Biochemist: The target is a class A beta-lactamase catalytic domain-containing protein from Cyanophyceae.

Target sequence: MRGNDPKNPIRNKIITEQAARLMYEIITGQAISPESSQEMRYYLNRINMMQDGSWKNIDPDQGQGHFNPIKGFFGEYFANSDPKNIKEFASKAGWTSDSRSEVAYINDGQVAYILAVFTQDATYAQNWQIFPKISELVYQKMQQIHLKYNTP

Starting nanobody, numbered sequentially rather than by antibody convention: QVQLQESGGGLVQAGGSLRLSCAASGTTVSTNINGWYRQAPGKEREFVAAINSNGITAYADSVKGRFTISRDNAKNTVYLQMNSLKPEDTAVYYCAVIESDGYTFREKYYWGQGTQVTVSS

Folding the sequences together gives this model.
């Protein structure tokens, strides 16, 4: 199903919700089986490359096989701020000349959430700062909500 | 054993300022959430301000722009600077340290005994 049909915004919303639900099922051990969910969770885990800096060695201009799941996506915000404070970051991201999309699970030990953003717009696809900025804003808001409303 | 000791409360005229301090022992303020809460007579305890280990802060709407939470990690102490005080700020103020294990999302609250702030009109 293509996510770039502006005449059918309900299909675009359903795809985004389905991606977020699948990530939830993977993280909670419910996708296919607990064993399959653990394997998928391991495969999607980006925390090591964020924390050791190896994500910087992936050149997105090198074509297939050099896809960088951090640069220009949600994880870049964390990788450039304080990645050692993130306990888990699992993601699946993709981009083309006219699309940029990501679903991620973020856990910093105090909040945990799933963020899914799917765009079909060349301006957003070519702006490498939009997804890191969305990630920053959402993370800061999730933390502020936790601080303000997590009262015994 | 965790102990929290508030100080700096007292009587102040409206428009004035106070700085509350919360000295902690038996826990580390820099690695936990630190918060201030207050309780006026006949009311439930309410959130005032908090700061987490990453320096992200949150404030109740009623104090935003007037109160500032901060900490001194070397002194293991949390502060609440209260400016432009109003009679509605009158309450017992409690500091809290909130510890989390990171994976169960259970948080354990440690509370001080409170310090009275009274703002006269």
């Amino acid at each position: 199903m293509r996510g770039n049909d502006p005449k059918n915004p309900i299909r675009n919303k359903i795809i985004t919700e389905q991606a977020a639900r699948l990530m939830y099922e993977i993280i909670t051990g419910q996708a296919i089986s607990p064993e399959s969910s653990q394997e998928m969770r391991y495969y999607l885990n980006r925390i090591n490359m964020m924390q050791d800096g190896s994500w910087k060695n992936i050149d997105p201009d090198q074509g297939q096989g050099h896809f960088n799941p951090i640069k220009g996506f949600f994880g870049e915000y964390f990788a450039n701020s304080d990645p050692k404070n993130i306990k888990e970051f699992a993601s699946k991201a993709g981009w083309t000349s006219d699309s940029r999309s990501e679903v991620a699970y973020i856990n910093d030990g105090q909040v945990a959430y799933i963020l899914a953003v799917f765009t079909q717009d060349a301006t957003y696809a070519q702006n490498w700062q939009i997804f890191p900025k969305i990630s920053e804003l959402v993370y800061q808001k999730m933390q502020q909500i936790h601080l303000k409303y997590n009262t015994p | 054993q965790v102990q929290l000791q508030e100080s700096g409360g007292g009587l102040v005229q409206a428009g004035g300022s106070l700085r509350l301090s919360c000295a902690a022992s038996g826990t580390t303020v820099s690695t936990n959430i630190n918060g201030w809460y207050r309780q006026a007579p006949g009311k439930e305890r309410e959130f005032v301000a908090a700061i987490n280990s990453n320096g992200i802060t949150a404030y109740a709407d009623s104090v935003k722009g007037r109160f500032t939470i901060s900490r001194d990690n070397a002194k293991n102490t949390v502060y609440l600077q209260m400016n432009s005080l109003k009679p509605e700020d009158t309450a017992v103020y409690y500091c809290a340290v909130i510890e989390s294990d990171g994976y169960t999302f259970r948080e354990k609250y440690y509370w001080g005994q409170g310090t009275q702030v009274t703002v006269s009109s």

Structures and outcomes alike are computed, with each effect judged from a prediction and nothing measured in a lab.

The first trial is Y59E in the binder's CDR2, where the tyrosine only grazes target K148. What happens?

Structural biologist: Predicted binding is essentially unchanged, so the starting design remains the reference. Glutamate also just grazes K148, probably too loosely for the opposite charges to matter.

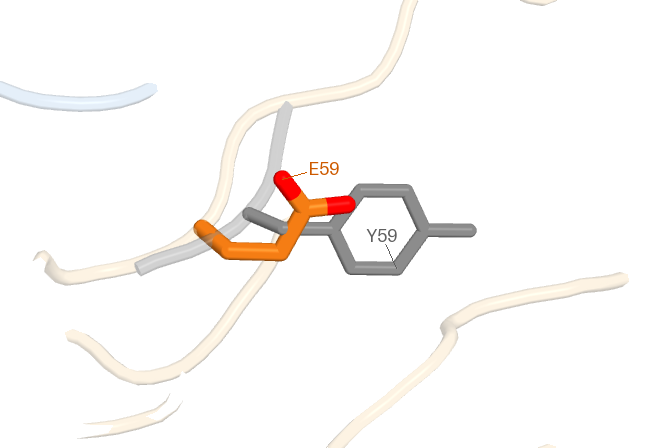
Y59E has no target residue near enough to draw; close-ups show old side chains in gray, new in orange and target residues in blue. Here and below, any dashes link polar atoms that lie close in one sampled model; a bond that most other predictions lack is treated as absent in the text.

Biochemist: Next come I56V in CDR2 and S100T in CDR3. I56 rests against target Y139 and Q143, while S100 hydrogen-bonds to the target's G109 backbone.

Structural biologist: Predicted affinity rises, making this the reference. Valine keeps both helix contacts, and threonine trades the hydrogen bond for packing against target Q110. Its extra methyl may help, but neither swap is isolated.

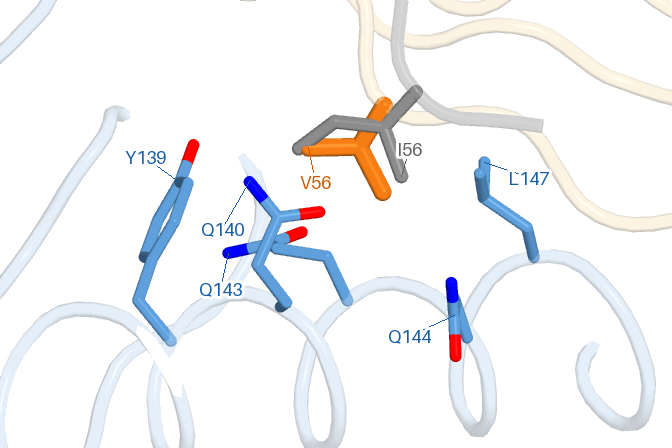
I56V beside target Y139, Q143 and Q144.

Biochemist: What about I51W in CDR2 with D101T in CDR3? The old residues merely brush target L147 and G109, respectively.

Structural biologist: The pair is computed to be unfavorable. Tryptophan adds bulk without gaining contact, and threonine has no steady partner. The contacts don't clearly explain the loss.

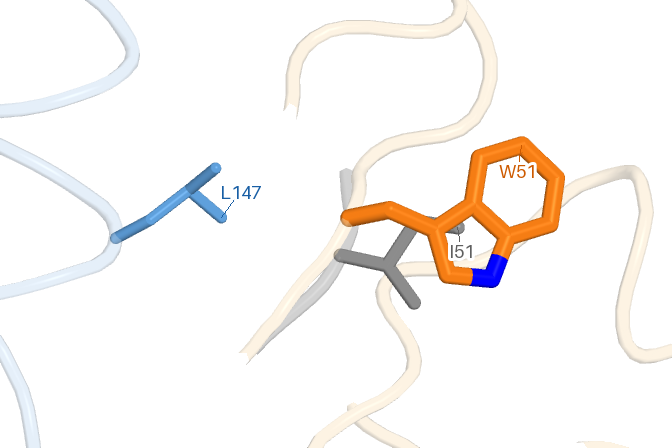
I51W near target L147.

Biochemist: Now I33F in CDR1 with Y109D in CDR3. I33 lies against target Q110 and L147; Y109 contacts target P152 and hydrogen-bonds to the N150 backbone.

Structural biologist: Predicted affinity falls sharply, and no reliable pose emerges. Phenylalanine may crowd its site, or aspartate may be a poor substitute for a ring against proline.

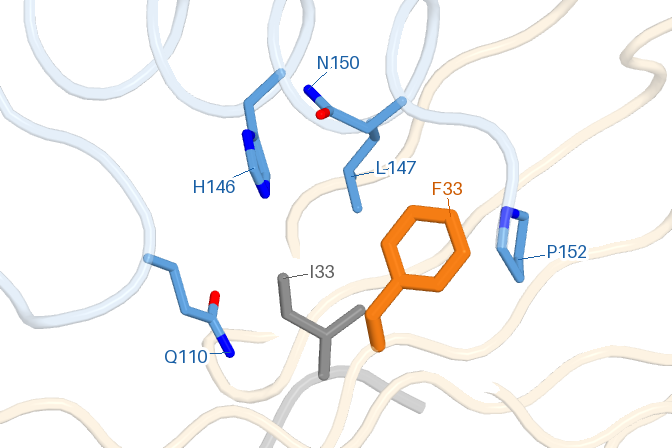
I33F among target Q110, H146 and L147.

Biochemist: And Y109W alone, changing that same ring beside target N150 and P152?

Structural biologist: It is superior by the score and becomes the reference. Tryptophan gives up the hydrogen bond but covers target N150, T151 and P152, while binder W111 leaves P152. Broader coverage of this loop seems worth more than the bond.

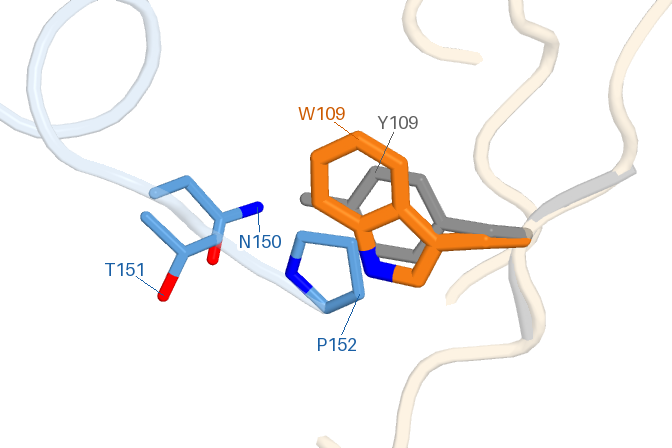
Y109W against target N150, T151 and P152.

Biochemist: How do V56N and A58N fare in CDR2? V56 sits against target Y139 and Q143, and A58 against Q144 and L147.

Structural biologist: Predicted binding is greatly reduced, with no dependable pose. Polar amides probably suit this snug helix contact poorly, though either swap could be responsible.

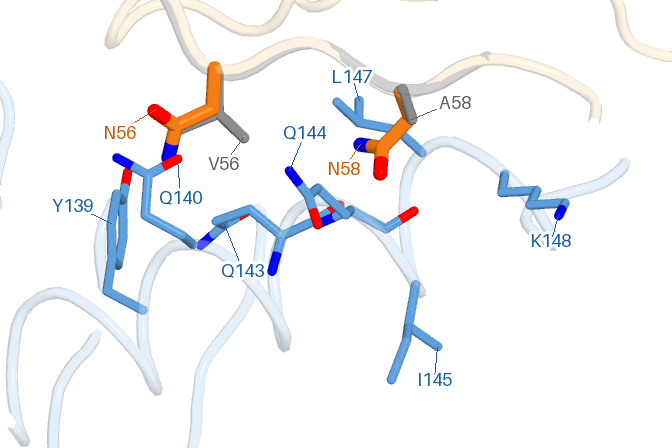
V56N and A58N, overlaid on the reference pose, by target Y139, Q143, Q144 and L147.

Biochemist: Then N32Y in CDR1 with W109Y. N32 skims target Q110, and W109 spans target N150 to P152.

Structural biologist: This variant is far inferior by the score. Y32 finds no stable contact, while Y109 regains its backbone bond but covers less of the loop. That fits the earlier preference for tryptophan, although N32Y may add to the cost.

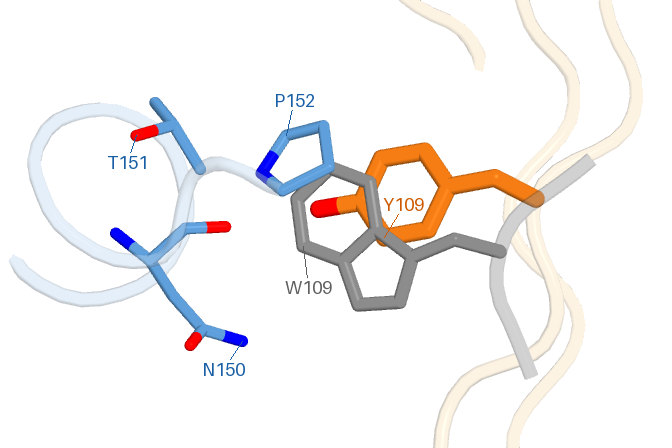
W109Y beside target N150, T151 and P152.

Biochemist: What does S53Q do? This CDR2 serine hydrogen-bonds to target Q110.

Structural biologist: Predicted binding stays about level, and the reference stands. Q53 hydrogen-bonds to target N85 and D108, but binder N54 loses its bond to D108, and binder T31 its bond to Q110. The gains and losses may simply cancel.

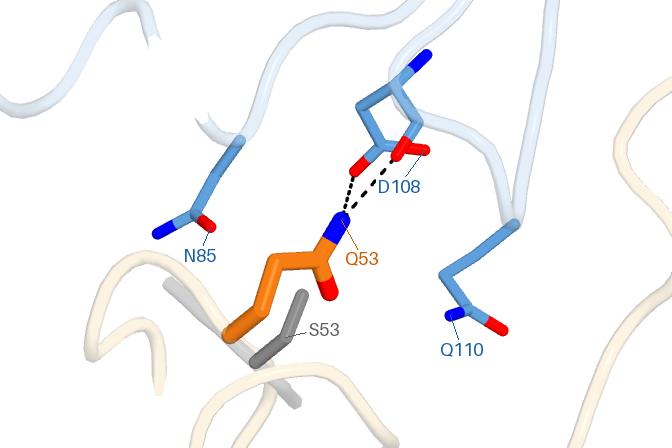
S53Q near target N85, D108 and Q110.

Biochemist: Y59E returns, with F105L in CDR3. Y59 grazes target K148, and F105 rests on target N107, Q110, V111 and A112.

Structural biologist: Predicted binding is improved, and both swaps enter the reference. E59 remains peripheral, while L105 exchanges target V111 for G109, and binder N54 gains a bond to target Q143. Since Y59E alone was neutral earlier, leucine is the likelier cause, perhaps fitting the strand and loop better than a flat ring.

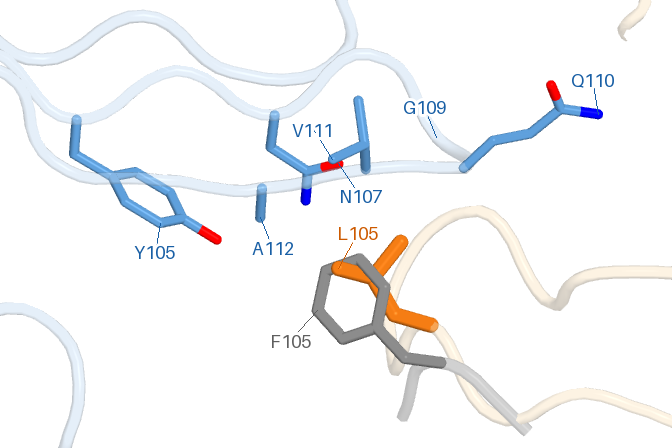
F105L against target N107, G109, Q110, V111 and A112.

Biochemist: Next, A50P in CDR2 and G102R in CDR3. A50 contacts target L147; G102 lightly touches target K87, N107 and G109.

Structural biologist: The pair is computed to be strongly unfavorable and yields no trustworthy pose. Proline could distort the binder's strand, or arginine could crowd the loop and repel K87.

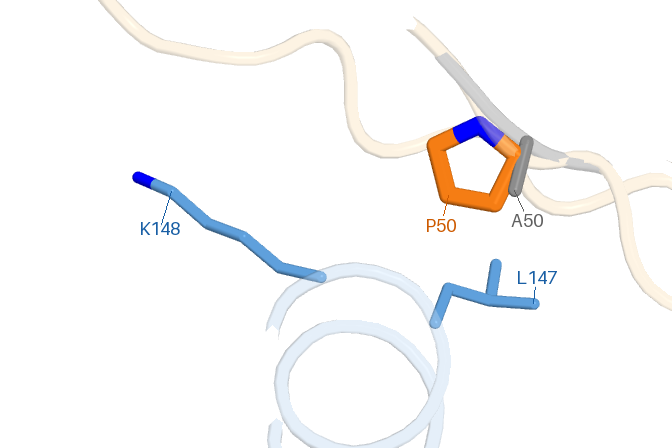
A50P, overlaid on the reference pose, near target L147 and K148.

Biochemist: And A50I with T100N, where alanine meets target L147 and threonine meets target Q110?

Structural biologist: Predicted affinity drops steeply, without a credible pose. There may be little room beside L147 for anything larger than alanine, but T100N clouds that inference.

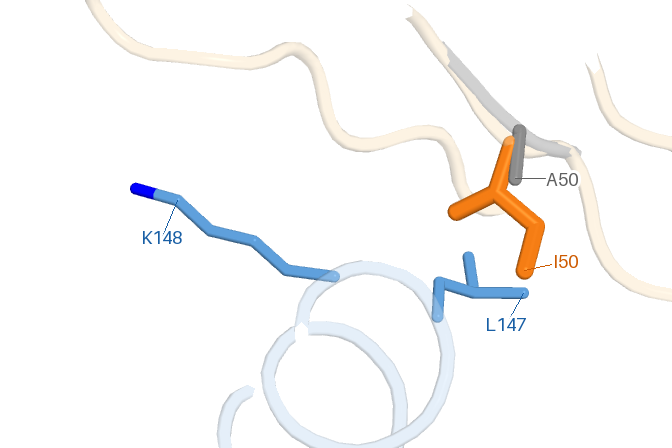
A50I, overlaid on the reference pose, near target L147 and K148.

Biochemist: What about I51F with L105F? I51 brushes target L147, while L105 nestles against target N107, G109, Q110 and A112.

Structural biologist: Predicted binding is reduced. F51 gains nothing, and F105 retains only N107 and A112. This supports leucine at 105, though a bulky residue at 51 may also hurt.

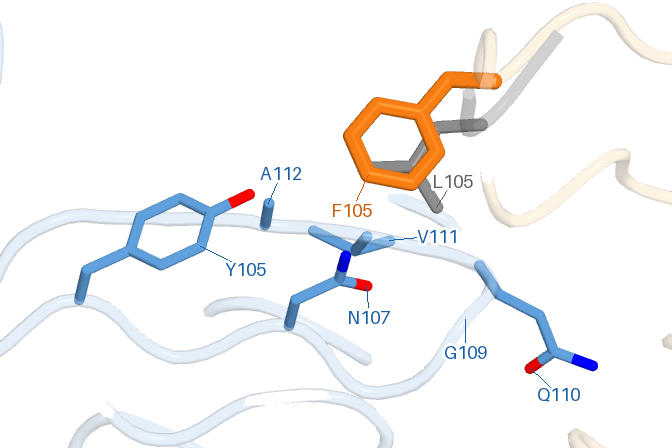
L105F beside target N107, G109, Q110 and A112.

Biochemist: Now T100L and E107T in CDR3. T100 leans on target Q110, and E107 hydrogen-bonds to target H146 and N150.

Structural biologist: The result is much inferior by the score, with the pose unresolved. Threonine is probably too short to replace glutamate's bonds, and leucine may be too large at 100.

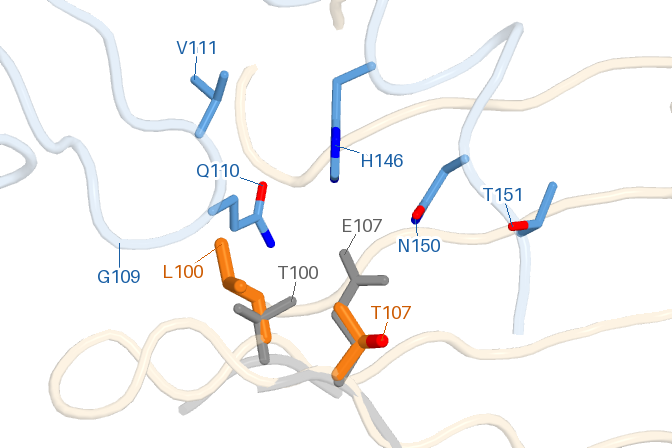
T100L and E107T, overlaid on the reference pose, by target Q110, H146 and N150.

Biochemist: How about A58Q with T100S? A58 touches target L147, and T100 target Q110.

Structural biologist: Predicted affinity falls a long way, and no pose is convincing. Serine was tolerated in the starting design, so suspicion rests more on glutamine crowding the helix.

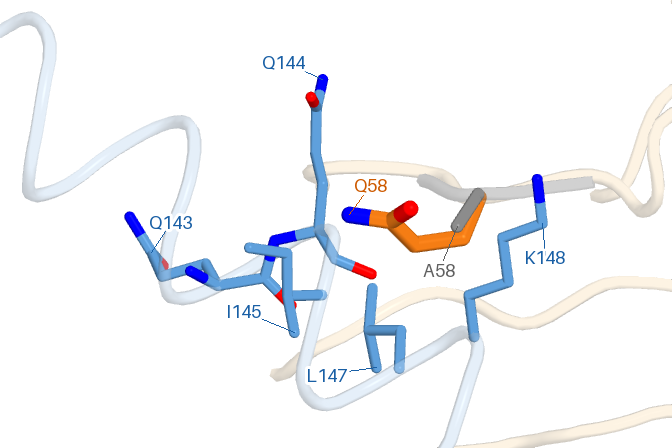
A58Q, overlaid on the reference pose, near target Q144, L147 and K148.

Biochemist: And I98Y alone? This CDR3 isoleucine makes only glancing contact with target N150.

Structural biologist: It is computed to be highly unfavorable. Tyrosine does press against N150, but binder L105 loses target N107 and G109, and binder S53 loses its bond to Q110. The ring may push CDR3 out of register.

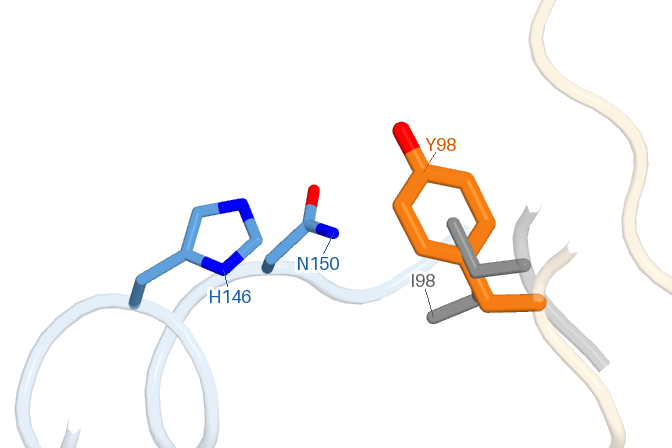
I98Y beside target H146 and N150.

Biochemist: Then S53G with L105G. S53 bonds to target Q110, and L105 covers target N107, G109, Q110 and A112.

Structural biologist: Predicted binding is heavily reduced. G53 makes a backbone bond to target N85, while G105 holds no lasting contact. Losing leucine's packing is a plausible cause, though both glycines could also loosen their loops.

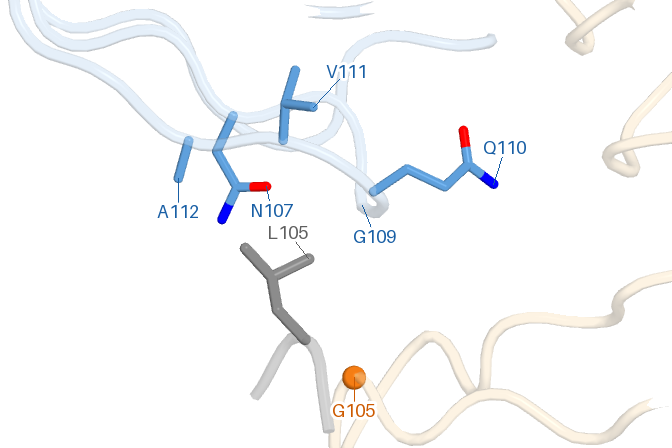
L105G near target N107, G109, Q110 and A112.

Biochemist: What of I51A with N52P in CDR2? I51 skims target L147, while N52 lies against it and hydrogen-bonds to target Q143.

Structural biologist: Predicted affinity plunges, and the pose is uncertain. Proline cannot reproduce that hydrogen bond, and alanine may weaken the support beneath CDR2.

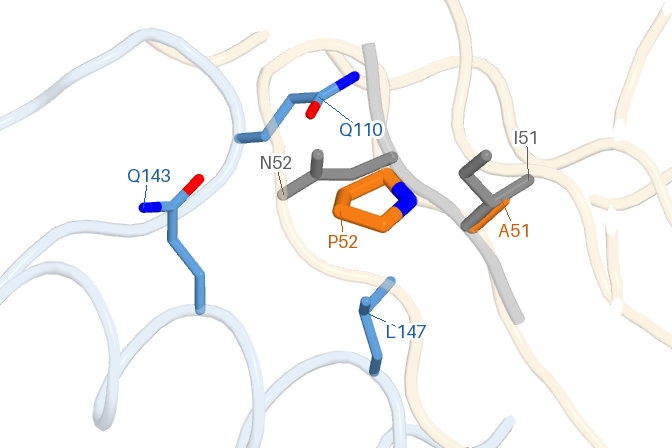
N52P and I51A, overlaid on the reference pose, by target Q110, Q143 and L147.

Biochemist: Which design comes out best?

Structural biologist: The one carrying I56V, Y59E, S100T, F105L and Y109W. It is far superior to the start by the score, with a confidently predicted interface.

Its sequence: QVQLQESGGGLVQAGGSLRLSCAASGTTVSTNINGWYRQAPGKEREFVAAINSNGVTAEADSVKGRFTISRDNAKNTVYLQMNSLKPEDTAVYYCAVIETDGYTLREKWYWGQGTQVTVSS

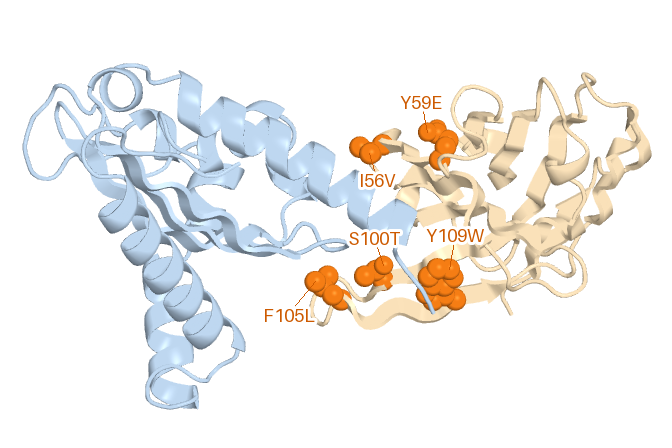
The whole final complex, with the target pale blue, the binder pale orange and side chains differing from the start as orange spheres.

Biochemist: So what does this target want from a binder?

Structural biologist: The predictions favor close, largely nonpolar packing around target L147, supplied by binder I33, F47, A50, N52 and A58, with 50 and 58 kept small and V56 against target Q143. Polar partners surround this patch: binder N52 and N54 bond to target Q143, N54 also to Y139, S53 to Q110, and E107 to H146 and N150, while D61 forms a salt bridge with target K148.

In CDR3, they favor a compact threonine at 100 against target Q110, leucine at 105 over the target's N107 to A112 stretch, and a broad tryptophan at 109 across target N150 to P152.

They argue against a tyrosine at binder 98 and, less certainly because the swaps came in pairs, against aromatics at 33 or 51, larger residues at 50 or 58, prolines at 50 or 52, and trimming 105 or 107. An added contact appears to help only when the existing fit survives it.